The target is the major tail protein, or possibly one domain of it.

Target sequence: MAKKLVAYNKQGEKLATGEPVESGKATVQLTGLTPETTYAKGDYQVAIDVDGREGNKVDVPEFTTQATPVAEPENVEAGETTDTTADISADV

Starting binder: SETDIFILKIPDGQGWLLIETPDGTYGIVRATREQIERLEELEEEVDDEEAERIFERFARRIAEAENEREGEKELEKLLEALREAAEAQ

All structures and effects on binding described here were computed, and none has been tested experimentally.

## Mutant 1

Swapping in Phe6Leu + Glu20Gln left a far weaker predicted binder than the parent, here the starting design. Phe6, on the binder's first strand, had nestled among target Lys3, Lys4, Leu5, Val21, Ala26 and Ile48, while Glu20, on the second, formed a salt bridge with Lys3. The mutant could not be placed reliably, perhaps because leucine filled less space, glutamine lacked the charge, or both.

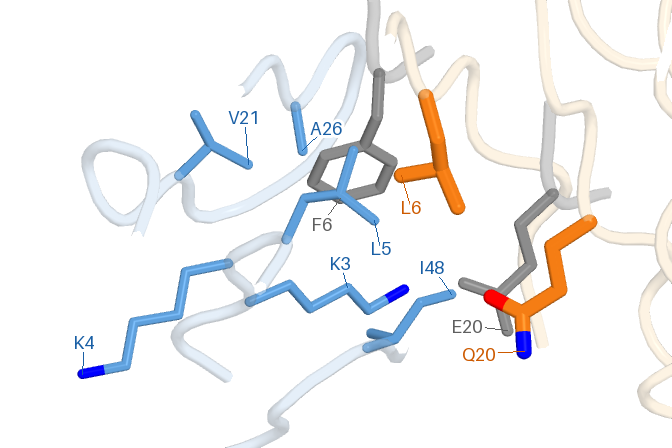
Phe6Leu + Glu20Gln near target Lys3, Leu5 and Ile48, with old side chains gray, new ones orange and target residues blue. Throughout, dashed lines are the polar contacts of just the one model drawn; a bond that most other predictions lack is treated as absent in the text.

## Mutant 2

Ile10Met + Asp12Gly appeared strongly unfavorable to modeled binding. Ile10 had closed the first strand against target Leu33 and Phe63, and Asp12, in the following loop, hydrogen-bonded to the target's Gln66 backbone. No dependable complex emerged, possibly because both swaps added flexibility.

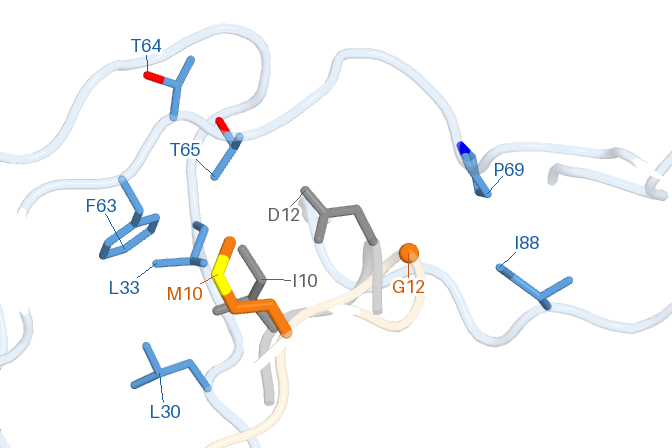
Ile10Met + Asp12Gly near target Leu33 and Phe63.

## Mutant 3

Ile10Leu + Asp12Asn was predicted to be detrimental to binding. Leu10 kept target Phe63 but lost Leu33, and Asn12 only grazed Gln66. The binder shifted, gaining contacts with target Lys3 and Lys25 but losing hydrogen bonds to Gly24. Even conservative changes here seemed to affect the whole strand's seating.

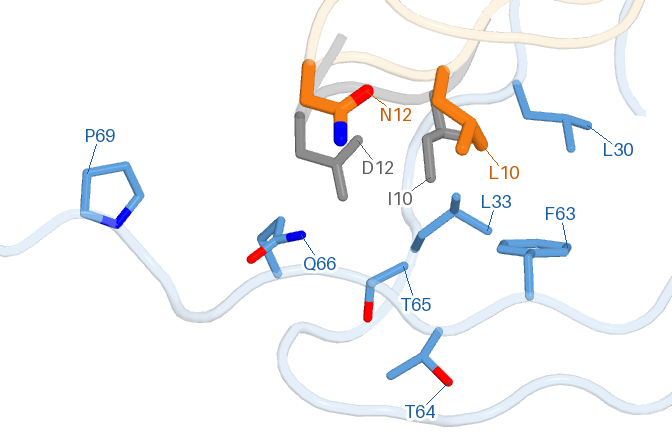
Ile10Leu + Asp12Asn near target Leu33, Phe63 and Gln66.

## Mutant 4

The Ile5Gln + Phe6Asp mutant was expected to bind much less strongly than the parent. Ile5 had lain against target Lys25, its backbone pairing with Gly24 and Ala26. The binding mode became uncertain, plausibly from putting a charge into Phe6's largely nonpolar niche, though glutamine may have contributed.

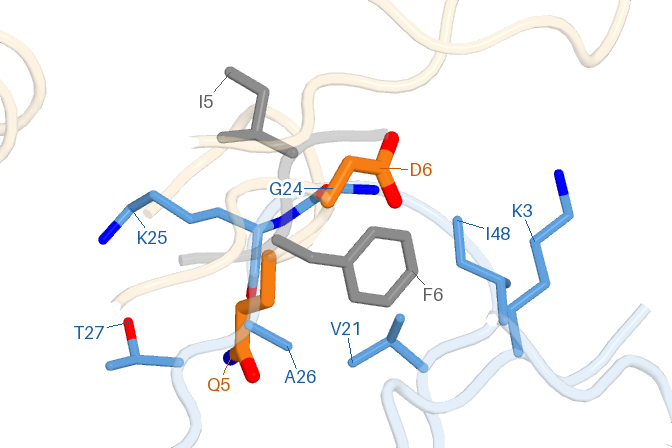
Ile5Gln + Phe6Asp laid onto the parent's pose, near target Lys25, Ala26 and Ile48.

## Mutant 5

With Lys9Asp, predicted recognition was far poorer. Lys9 had stretched over target Thr27 and Gln29 while its backbone paired with Val28 and Leu30. No convincing complex remained. Aspartate is short, oppositely charged and a poor strand former, any of which could have undermined that pairing.

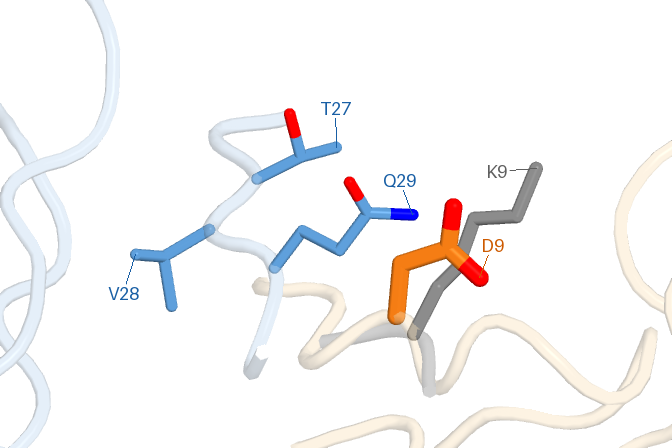
Lys9Asp beside target Thr27, Val28 and Gln29.

## Mutant 6

Swapping in Glu20Asp gave about the same predicted binding. The shorter acid kept the salt bridge to target Lys3 and also touched Ile48, so either length seemed to serve. The parent was retained.

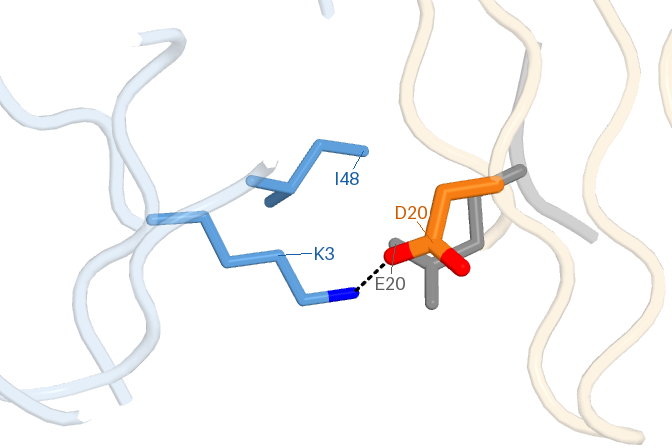
Glu20Asp near target Lys3 and Ile48.

## Mutant 7

Lys9Asn + Arg33Val looked highly unfavorable to computed binding, and the mutant found no reliable placement. Arg33, in the binder's first helix, had made no lasting target contact. Suspicion therefore fell on asparagine, another short, poor strand former at position 9, although valine could have disturbed the helix.

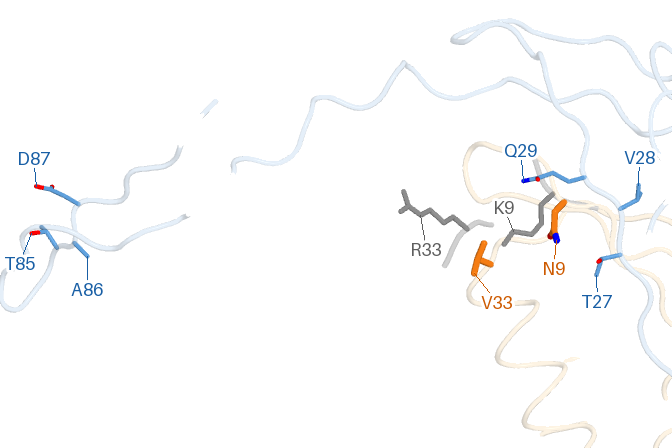
Lys9Asn + Arg33Val, with target Thr27 to Gln29 and Thr85 to Asp87.

## Mutant 8

Arg33Lys was predicted to be neutral and was not kept. Neither side chain engaged the target consistently, and lysine preserved the charge, so little changed.

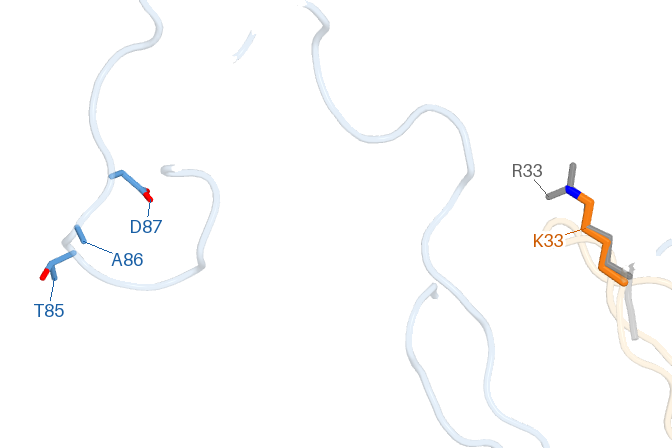
Arg33Lys with target Thr85, Ala86 and Asp87.

## Mutant 9

The Trp16Met mutant was modeled as binding more strongly and became the parent. On the second strand, tryptophan had covered target Val60, Pro61 and Phe63; methionine reached Val46, Val60 and Pro61. A slimmer, flexible chain may have fitted this hydrophobic patch better. Binder Pro11 also gained target Gln29 and Asp12 paired its backbone with Gln66, while Ile10 lost Leu33.

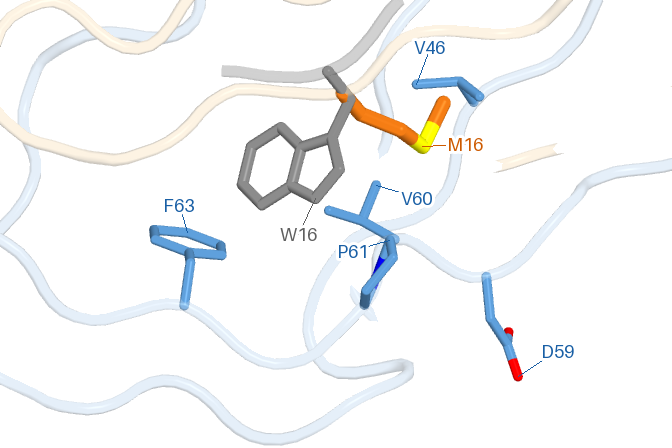
Trp16Met near target Val46, Val60, Pro61 and Phe63.

## Mutant 10

With Phe6Tyr + Leu18Pro, modeled recognition was much poorer, and the binding mode was unresolved. Both original residues had touched target Ile48. Tyrosine brought a hydroxyl to a mostly nonpolar site, and proline removed a backbone hydrogen-bond donor from the second strand; either could have been responsible.

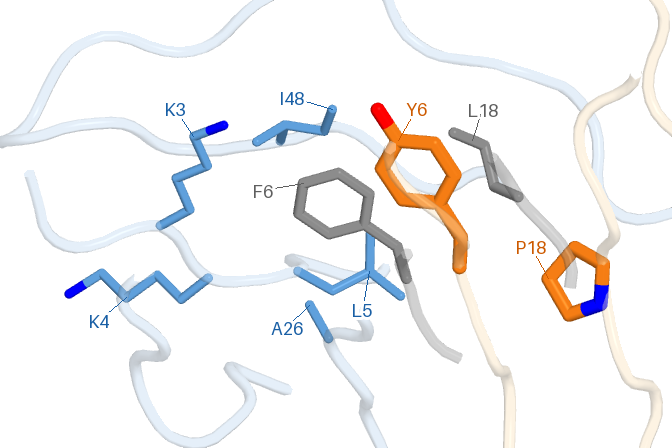
Phe6Tyr + Leu18Pro near target Leu5, Ala26 and Ile48.

## Mutant 11

Swapping Lys9Asp into the Met16 parent left a far weaker predicted binder. Lysine had still spanned target Thr27 and Gln29, and aspartate again gave no trustworthy complex. The gain at position 16 apparently could not compensate.

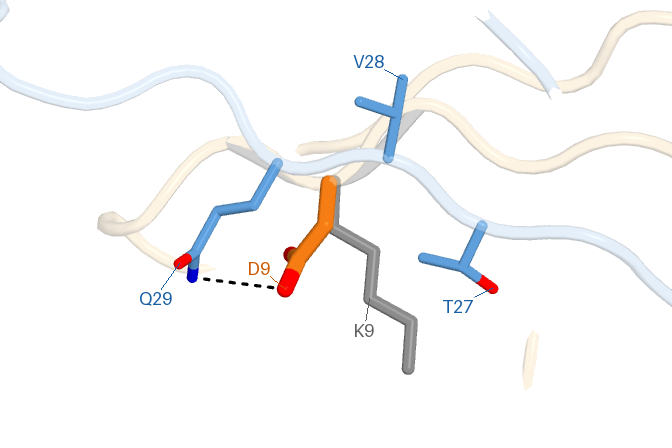
Lys9Asp beside target Thr27, Val28 and Gln29.

## Mutant 12

Phe6Met + Leu8Met seemed very unfavorable to predicted binding. Phe6 had rested on target Leu5, Ala26 and Ile48, and Leu8 on Val28 and Val60. The mutant had no well-defined placement despite staying hydrophobic, suggesting that shape mattered at one or both positions.

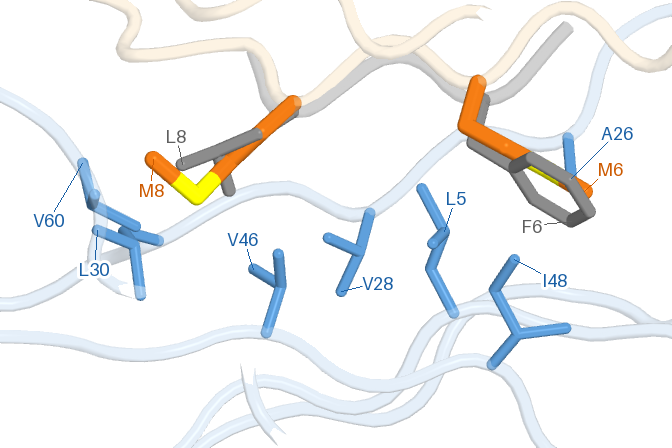
Phe6Met + Leu8Met near target Leu5, Val28, Ile48 and Val60.

## Mutant 13

Leu8Gln was predicted to be severely detrimental, leaving no credible complex. This single swap isolated position 8, where a polar amide facing target Val28 and Val60 would probably have shed water without finding hydrogen-bond partners.

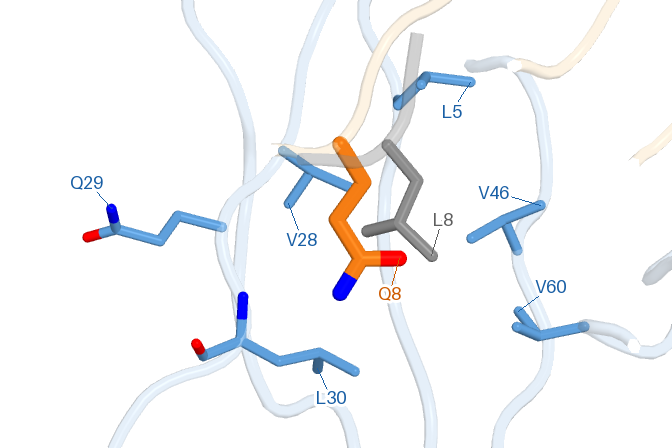
Leu8Gln near target Val28, Leu30 and Val60.

## Mutant 14

The Gly15Ala mutant was expected to bind more strongly and was carried forward. Neither residue made steady target contact, so any explanation was indirect: alanine may have stiffened the second strand. Nearby, binder Pro11 moved from target Gln29 to hydrophobic Leu30 and Leu33, and Asp12 traded its backbone pairing with Gln66 for another hydrogen bond to that residue's backbone.

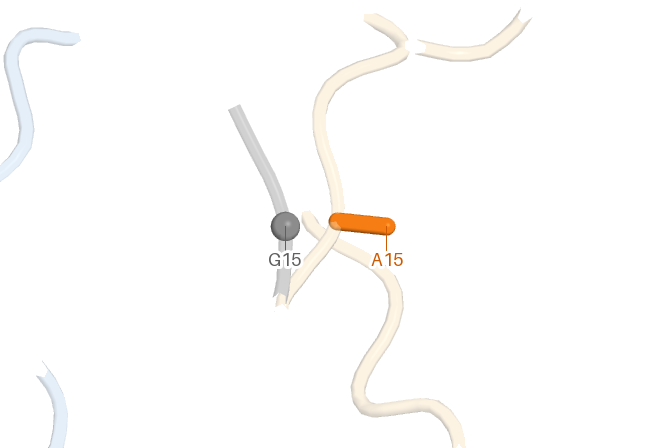
Gly15Ala, with no target residue close enough to draw.

## Mutant 15

With Tyr26Lys + Glu40Asp, predicted recognition was better, and both swaps entered the parent. On the third strand, Tyr26 had touched target Val58; lysine, with its long aliphatic stem, reached Ile48 as well. In the first helix, Asp40 formed a salt bridge with target Lys25, which glutamate had merely leaned against. Binder Ile28 also picked up target Val60. Neither swap could be credited separately.

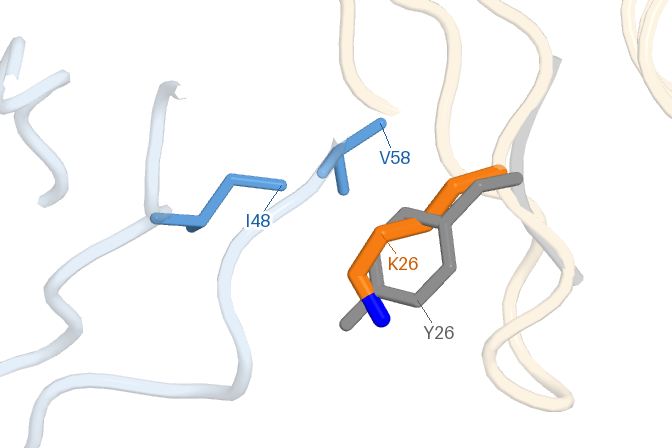
Tyr26Lys near target Ile48 and Val58.

## Mutant 16

Swapping in Glu68Asn left predicted binding about level, and the parent stood. From the third helix, asparagine kept the hydrogen bond to the target's Glu62 backbone but lost contact with Pro61. Binder Arg30 gained a bond to that same backbone while Ile5 lost its pairing with target Ala26, so the changes may have canceled.

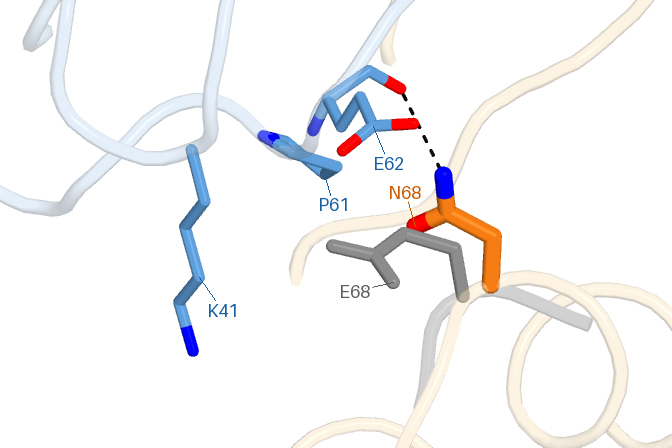
Glu68Asn near target Pro61 and Glu62.

## Mutant 17

Ile7His appeared strongly unfavorable to modeled binding. Ile7 had lain across target Lys25 and Thr27, its backbone pairing with Ala26 and Val28. With histidine the complex became uncertain, probably because a polar ring suited this strand less than a β-branched hydrophobic side chain.

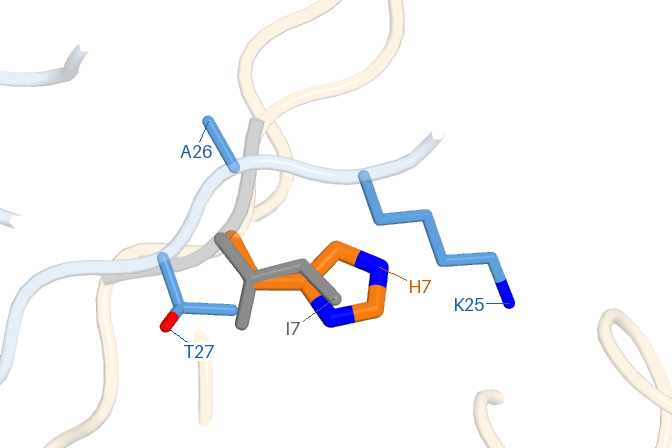
Ile7His beside target Lys25, Ala26 and Thr27.

## Mutant 18

Asp12Gln was predicted to be neutral and was not adopted. Glutamine kept the hydrogen bond to the target's Gln66 backbone, added one to Ala67 and reached Pro69. Losses elsewhere, including binder Pro11 against target Leu30 and Ile28 against Val60, may have offset that longer reach.

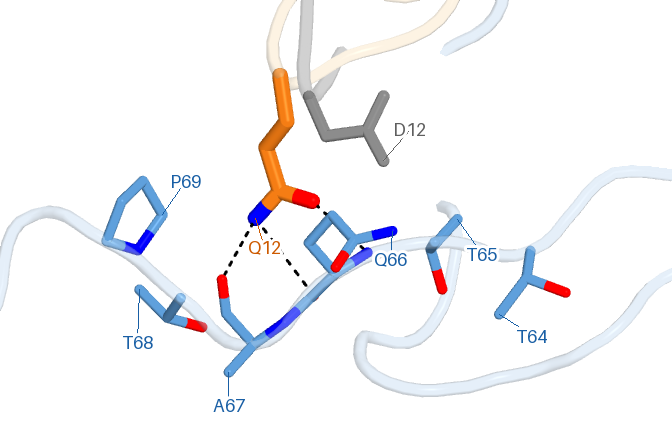
Asp12Gln near target Gln66, Ala67 and Pro69.

## The resulting design

The best design was mutant 15, carrying Gly15Ala + Trp16Met + Tyr26Lys + Glu40Asp. It had a confidently modeled interface and far better predicted binding than the starting design.

Final binder: SETDIFILKIPDGQAMLLIETPDGTKGIVRATREQIERLDELEEEVDDEEAERIFERFARRIAEAENEREGEKELEKLLEALREAAEAQ

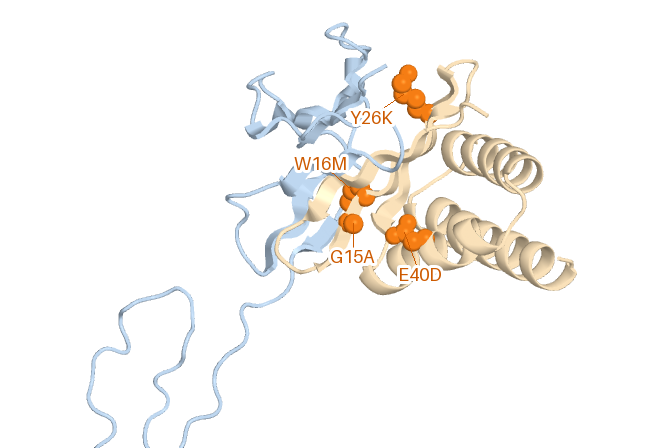
The final complex, with the target pale blue, the binder pale orange and side chains that differ from the start as orange spheres.

## What the target wants

The predictions favored a binder strand, residues 5 to 9, paired backbone to backbone with target Ala26 to Leu30. Single swaps supported β-branched Ile7 over Lys25 and Thr27, hydrophobic Leu8 against Val28 and Val60, and long Lys9 over Thr27 and Gln29. Phe6 beside target Leu5 and Ile48, and Ile10 on Phe63, also looked worth keeping, though they were only changed alongside other residues.

Around that strand, the models preferred methionine to tryptophan at binder position 16, facing target Val60, Pro61 and Phe63, and alanine to glycine at 15. They also favored Lys26 over target Ile48 and Val58 together with Asp40, which joined binder Glu43 in pairing with target Lys25. Position 20 accepted either acid, and 12 and 68 each tolerated an amide that still bonded to the target backbone.

The predictions argued chiefly against polar replacements at binder positions 7 and 8, aspartate and probably asparagine at 9, and, less certainly, loss of the phenylalanine at 6 or a proline in the second strand.